Engineer: What surface of the target, a colicin from Pseudomonadota, does this nanobody cover?

Analyst: It covers a helix rich in acidic side chains, a neighbouring strand, and the loop that joins them. All structures and binding outcomes here are computed predictions, with no experiment behind them.

Engineer: The target sequence is: MIFVTGLPDWLVACFRIALLGEIYQNIRAIAVGYSEGSELLIRYYLDREPTDFDRESAEIVITNLEAAITEVRLSKVDVECIYTSDLQRDLPPLSGFIYARREIS

The starting nanobody is: QVQLQESGGGLVQAGGSLRLSCAASGITSDRYRIAWYRQTPGKQRERIAIITLGGTIEYVDSVKGRFTISRDDAKNTMYLQMNSLIPEDTAVYYCNLFVIYDSGASMFWGRGTQVTVSS

Here is the predicted structure of the unmutated complex.
Amino acid sequence: MIFVTGLPDWLVACFRIALLGEIYQNIRAIAVGYSEGSELLIRYYLDREPTDFDRESAEIVITNLEAAITEVRLSKVDVECIYTSDLQRDLPPLSGFIYARREIS
Amino acid sequence: QVQLQESGGGLVQAGGSLRLSCAASGITSDRYRIAWYRQTPGKQRERIAIITLGGTIEYVDSVKGRFTISRDDAKNTMYLQMNSLIPEDTAVYYCNLFVIYDSGASMFWGRGTQVTVSS
């Protein structure tokens, strides 16, 4: 999957709505990859090993996102949940981050 | 690659019934949940029925008691039985699959089937 550089403004606006009430403490950051073919990858960077809770939480975000989108039809939405201890500045942003928690090191 | 194909839509009189089917191919995990959505032009998709990963069945209030979601794992086919149809049920109906893998998950959509309920 080849991602565009940067997230379109309409998609950022839709994610703002989709993430209301859906951020929890274990999420270090969320990166989004968006392709010319309207394929989406949502990558959660977590501070502990993923469980089905995280994948189901992402399902809720996708549901909220689809409810907010009016102009395009996403052809595929993938979720990756990744535990990492890497420095936040080193996390791959894909097309761009939509959330990053404050981290003090 | 997962592919979903809906069928069973069409034109029906108010008070009538339809059964929608969704044939799935390419599923490589047994950890998935199914849902039905519908959409009218210019409006957002609405999830109207779901069988969750835990097996719980949920409906939105507007279809509760009239619609029944089910699955036949032997045929990799999902169903939506729609009874007591009203004109407000007119929409394109989509089946939706959320598949859980070890490293993440994927959401897939069918192409949709039109349901039209005449008064």

Numbering runs sequentially along each chain, with no antibody scheme. How do the two fit together?

Analyst: The binder's CDR3 pairs backbone to backbone with the target strand at Val77, Val79 and Cys81. In CDR1, Arg31 and Arg33 form salt bridges with Asp52 and Glu59 on the target helix. Framework residues meet the far end of that helix and Arg73 in the target's loop.

Engineer: The first step is M107I, in CDR3. What happens?

Analyst: Predicted affinity is far lower. The binder's Met107 rests against target Ile62 while its backbone hydrogen-bonds with Val77. With isoleucine, the complex has no reliable modelled arrangement. A side chain that branches next to the backbone may fit poorly where flexible methionine lies.

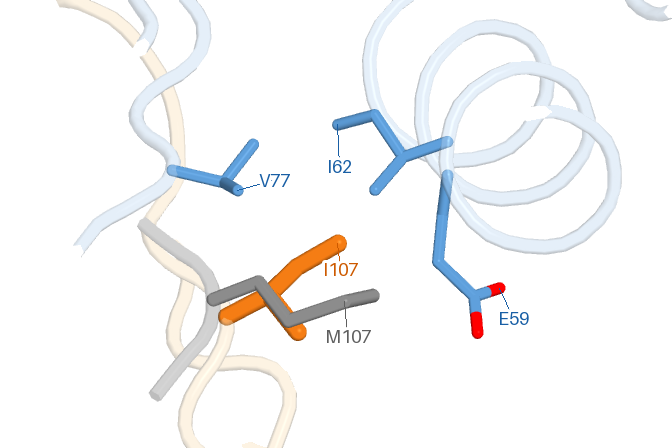
M107I is shown near target Glu59, Ile62 and Val77, with the old side chain gray, the new one orange and target residues blue. Throughout, dashed lines are the polar contacts of just the one model drawn; only those that persist from model to model count as bonds in the text.

Engineer: What about Y101G, in the same loop?

Analyst: It is predicted to be harmful. The binder's Tyr101 only grazes target Arg55, and glycine makes no lasting contact. Next door, Asp102 loses its backbone hydrogen bond to Arg55, although framework Tyr37 gains packing on target Thr63. The tyrosine may help hold the loop's shape.

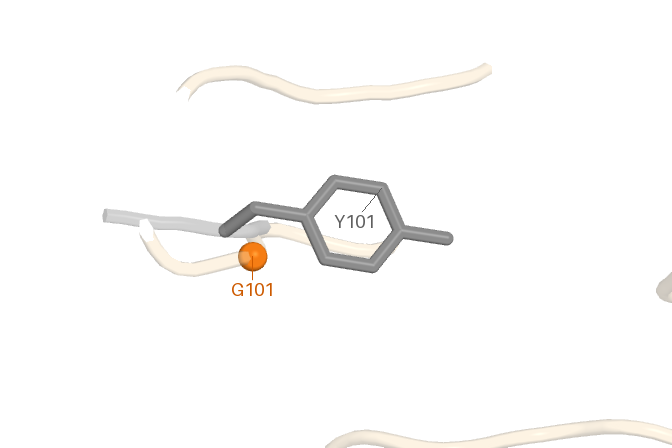
Y101G is shown with no target residue close enough to draw.

Engineer: And S106Y, further along CDR3?

Analyst: Predicted affinity drops sharply. The binder's Ser106 hydrogen-bonds to Asp78 on the target strand, and the tyrosine variant finds no dependable binding position. Tyrosine also has a hydroxyl, but carries it on a large ring, probably too far out to replace serine's.

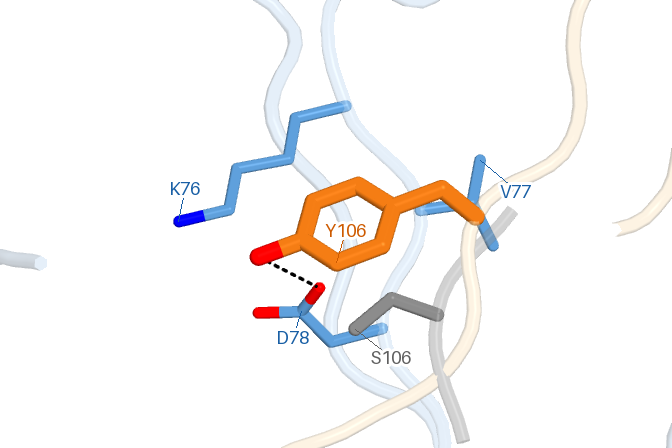
S106Y is shown with target Lys76, Val77 and Asp78.

Engineer: How does F98R, near the start of CDR3, fare?

Analyst: It is predicted to be very harmful. The binder's Phe98 lies against target Glu59, so arginine might seem a natural partner, yet no convincing complex emerges. The ring probably supplies packing that a charged side chain cannot, and binder Arg33 already pairs with that glutamate.

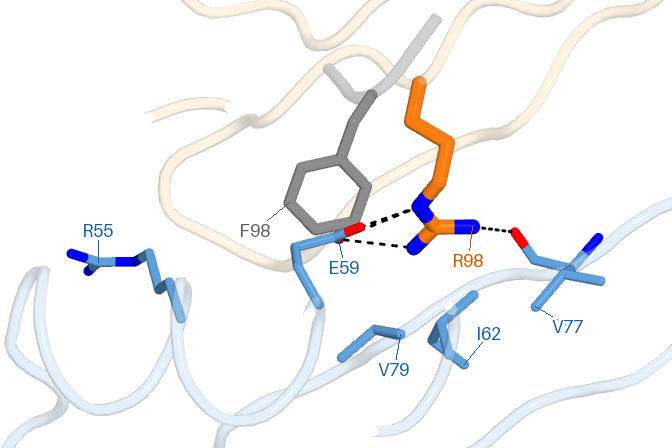
F98R is shown with target Arg55, Glu59, Ile62, Val77 and Val79.

Engineer: Next is I100E, also in CDR3.

Analyst: Predicted affinity is lower. The binder's Ile100 only brushes target Asp52 and Arg55. Glutamate packs against Arg55 and forms a salt bridge with it, but also brings negative charge close to Asp52 and Glu56. Binder Leu53 loses its packing on Glu56 too. Repulsion from the acidic neighbours plausibly outweighs the new bridge.

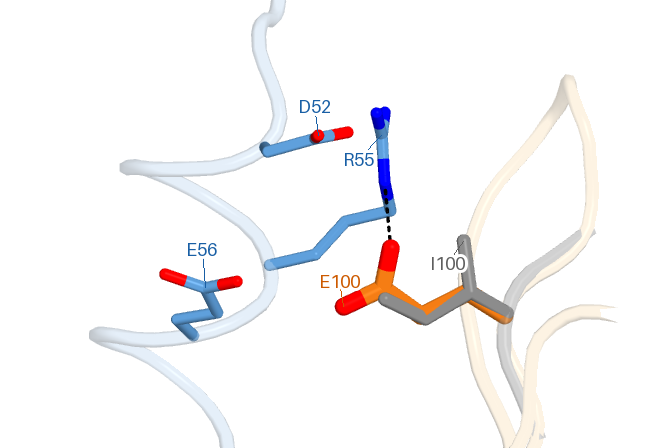
I100E is shown with target Asp52, Arg55 and Glu56.

Engineer: What does M107S do?

Analyst: The predicted harm is large. As with isoleucine, the modelled complex becomes unreliable. Serine could in principle keep the backbone bond to target Val77, but it is short and polar, a poor substitute for methionine against Ile62. Simply avoiding a branch does not seem to be enough.

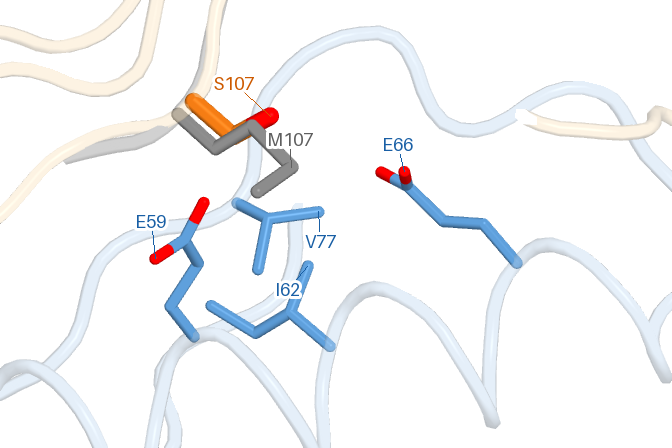
M107S is shown with target Glu59, Ile62, Glu66 and Val77.

Engineer: And S103R, in the middle of CDR3?

Analyst: It is predicted to be harmless, with no clear gain, so the starting design remains the incumbent. Serine and arginine make the same backbone hydrogen bond with target Cys81. Since that contact does not use the side chain, the swap probably matters little.

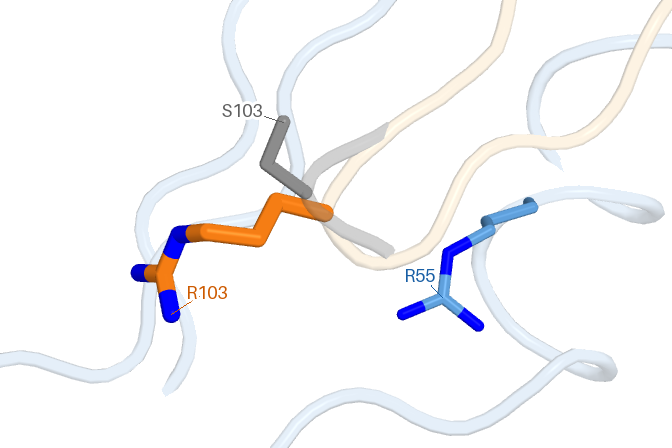
S103R is shown with target Arg55.

Engineer: Over in CDR1, what comes of R31Q?

Analyst: Predicted affinity is much lower. The binder's Arg31 forms a salt bridge with target Asp52, whereas glutamine holds no stable contact. Glutamine is polar but shorter and uncharged, which suggests that this end of the helix calls for reach and positive charge.

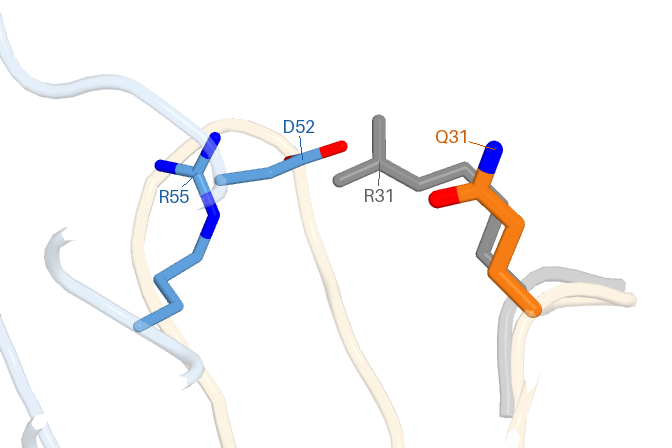
R31Q is shown with target Asp52 and Arg55.

Engineer: How about I100M?

Analyst: Predicted affinity is higher, and this variant becomes the incumbent. Where isoleucine made glancing contact, binder Met100 packs against target Asp52, Arg55 and Glu56, though Leu53 loses its packing on Glu56. Methionine is long, flexible and neutral, so it can probably lie along these mixed charges without the repulsion glutamate meets.

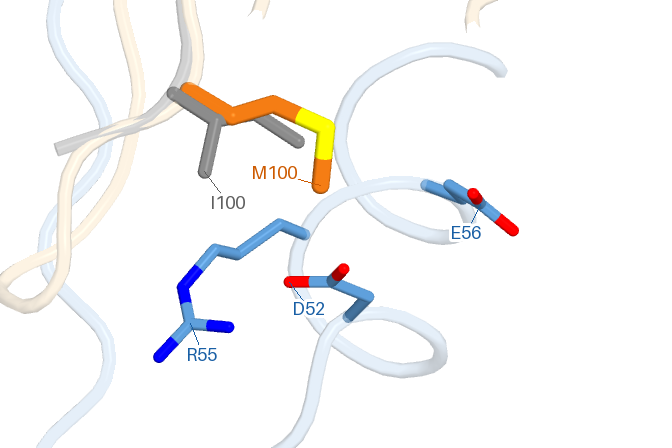
I100M is shown with target Asp52, Arg55 and Glu56.

Engineer: With Met100 carried forward, what does Y101D do?

Analyst: This mutation is predicted to be harmful. In the incumbent, the backbone of binder Tyr101 hydrogen-bonds to target Arg55. Aspartate only skims that arginine and forms no salt bridge. Together with the glycine result, this suggests that tyrosine helps position the loop's backbone.

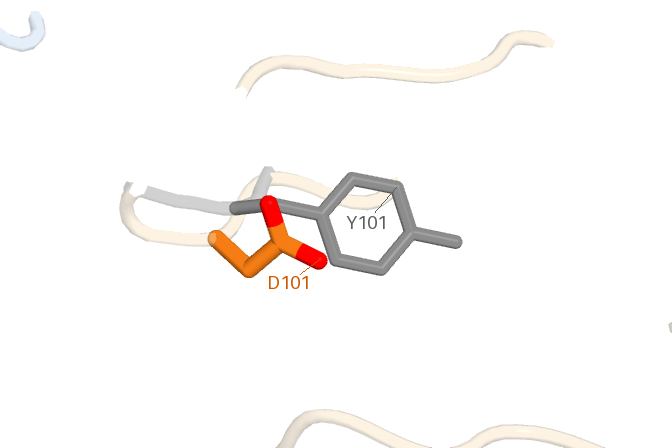
Y101D is shown without target residues, as none is near enough to draw.

Engineer: What about M107W?

Analyst: Predicted affinity falls steeply. Methionine's packing on target Ile62 and backbone bond to Val77 give way to a complex that cannot be placed with any certainty. Branched, small and bulky replacements all fare badly, so this spot between helix and strand seems to need a slender, flexible, nonpolar chain.

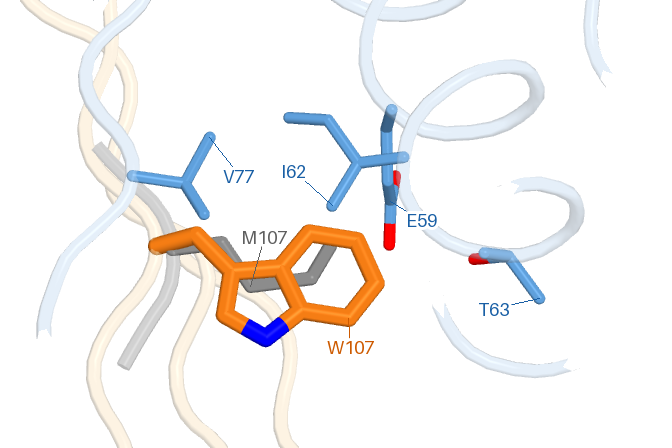
M107W is shown with target Glu59, Ile62, Thr63 and Val77.

Engineer: In CDR2, how does L53F turn out?

Analyst: Predicted affinity is about the same, and the incumbent keeps leucine. The binder's Leu53 has only slight contact with target Glu56 at this stage, while phenylalanine packs against it. A ring beside a charged side chain apparently adds little here.

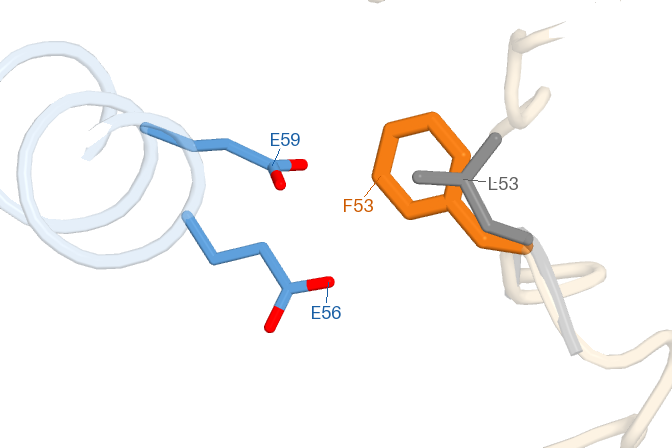
L53F is shown with target Glu56 and Glu59.

Engineer: Back in CDR3, what about G104H?

Analyst: It is predicted to be strongly harmful. The binder's Gly104 sits lightly against target Arg55, Val79, Glu80 and Cys81, and histidine keeps those faint contacts except Cys81. Elsewhere, binder Arg47 gains a salt bridge with Glu59, but Arg45 loses one with Glu66 and Phe108 comes off Lys76. Such distant changes suggest that the binder shifts, perhaps because the loop needs glycine's small size or backbone freedom.

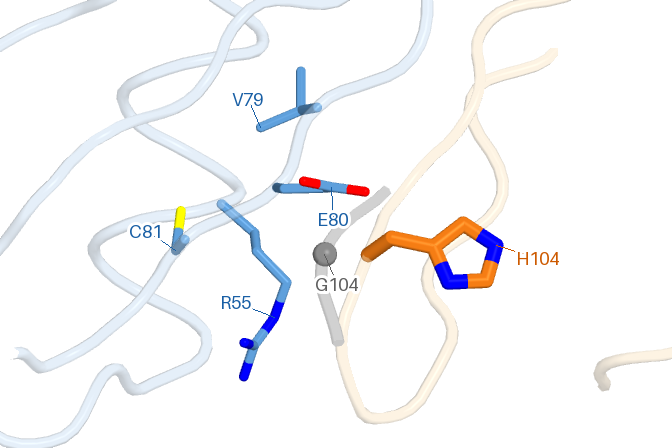
G104H is shown with target Arg55, Val79, Glu80 and Cys81.

Engineer: And S106K?

Analyst: Predicted affinity is far below the incumbent's. Lysine could in principle pair with target Asp78, serine's hydrogen-bond partner, but no trustworthy binding arrangement appears. Both lysine and tyrosine are much longer than serine, so the position probably needs a short polar group. Target Lys76 nearby may also repel the added charge.

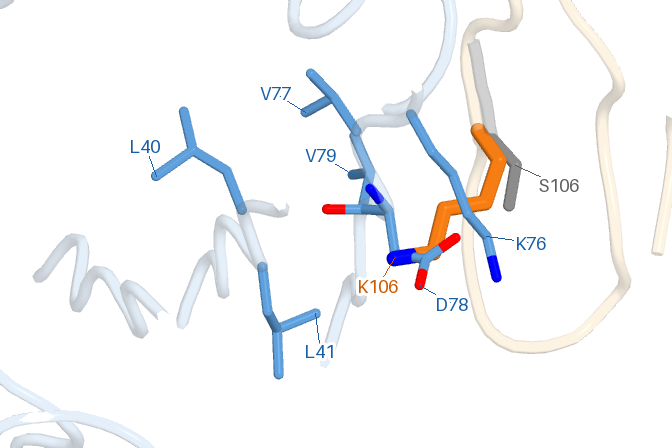
S106K is laid onto the earlier design's pose, with target Leu40, Leu41, Lys76, Val77, Asp78 and Val79.

Engineer: What happens with G54R, in CDR2?

Analyst: Predicted affinity is far higher, making this the new incumbent. The binder's Gly54 has no steady hold on the target, while arginine reaches Glu56 and forms a salt bridge. Binder Leu53 packs on Glu56 again. In the framework, Gln44 moves its packing from target Ala67 to Thr70, and Arg45 gains a hydrogen bond to the backbone of Leu74. The likely benefit is a positive partner for an acidic side chain, added without giving up existing packing at position 54.

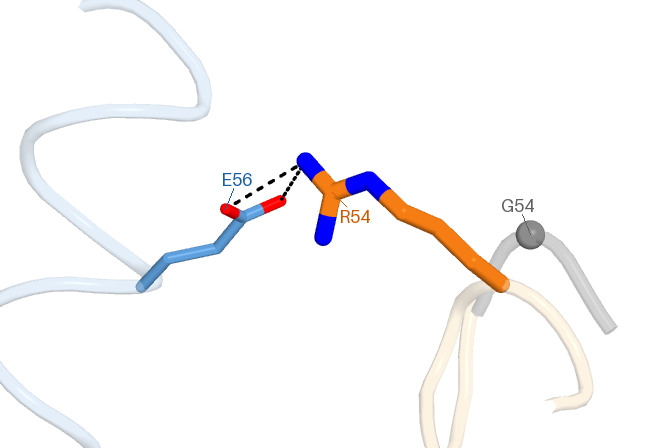
G54R is shown with target Glu56.

Engineer: With Arg54 in place, what does the reversion M100I do?

Analyst: The reversion is predicted to be very harmful, so methionine stays. The binder's Met100 packs on target Asp52 and Arg55 in this incumbent, and isoleucine keeps only Arg55. Binder Gln44 slips back from Thr70 to Ala67, and Tyr94 loses its packing on Arg73. Methionine's reach appears to matter with or without Arg54.

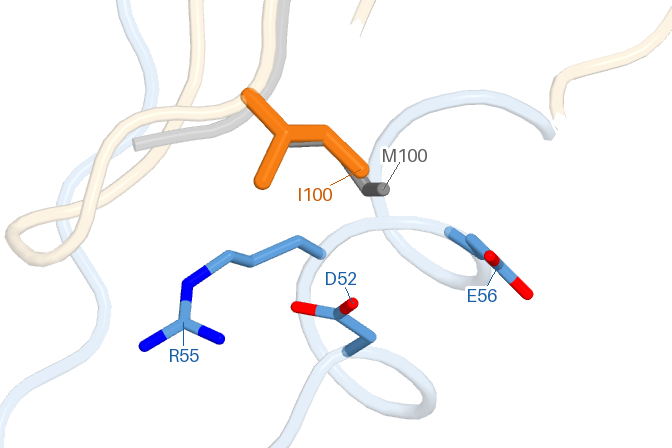
M100I is shown with target Asp52, Arg55 and Glu56.

Engineer: How does F108L, at the end of CDR3, fare?

Analyst: It is predicted to be helpful, and the variant takes over as incumbent. Phenylalanine and leucine both pack against target Lys76. Binder Met107 gains packing on Glu59, while Trp109 loses it on Val77. The smaller side chain may let its neighbours settle differently, but the contacts do not clearly explain the gain.

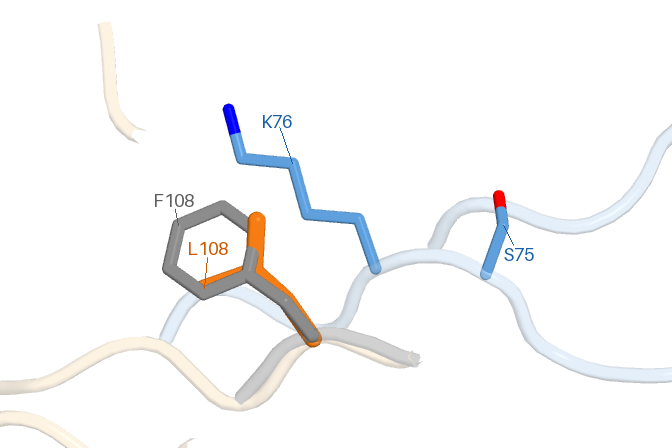
F108L is shown with target Ser75 and Lys76.

Engineer: Which design comes out best overall?

Analyst: It is G54R+I100M+F108L, with a confidently modelled interface and far higher predicted affinity than the start. Its sequence is: QVQLQESGGGLVQAGGSLRLSCAASGITSDRYRIAWYRQTPGKQRERIAIITLRGTIEYVDSVKGRFTISRDDAKNTMYLQMNSLIPEDTAVYYCNLFVMYDSGASMLWGRGTQVTVSS

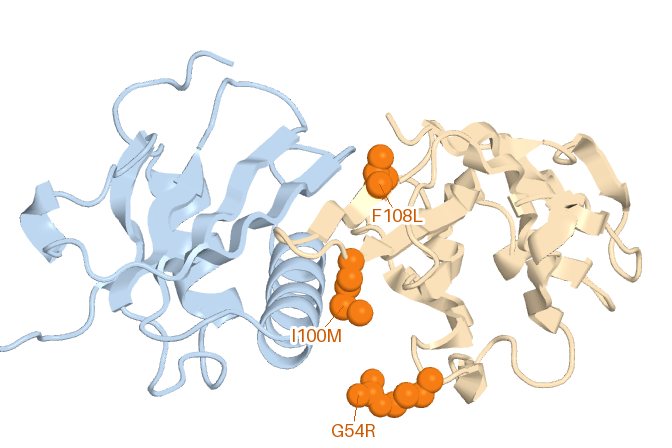
The whole final complex is shown with the target pale blue, the binder pale orange and the side chains that differ from the start as orange spheres.

Engineer: So what does this target want from a binder?

Analyst: Along the helix, the predictions favor arginines at binder positions 31 and 54, facing target Asp52 and Glu56. Arg33 and Arg45 make similar pairs with Glu59 and Glu66, though no step tests them. Neutral packing matters as well: Phe98 against target Arg55 and Glu59, Met100 across Asp52, Arg55 and Glu56, and Met107 against Glu59 and Ile62.

Along the strand, they favor a CDR3 that pairs through its backbone, with tyrosine kept at 101, glycine at 104, serine at 106 for target Asp78, and leucine at 108 against Lys76. The binder's framework residues Gln39, Gln44, Arg45, Tyr94 and Trp109 cover the helix end and loop. Binder positions 53 and 103 tolerate the swaps tried.

The predictions argue against bulk at binder positions 104 and 106, branched, small or large ring replacements for Met107, and losing the charge at 31. They also disfavor arginine at 98 and acidic residues at 100 or 101, even with an opposite charge nearby. Added charge looks most useful where it reaches a partner without displacing packing or crowding like charges.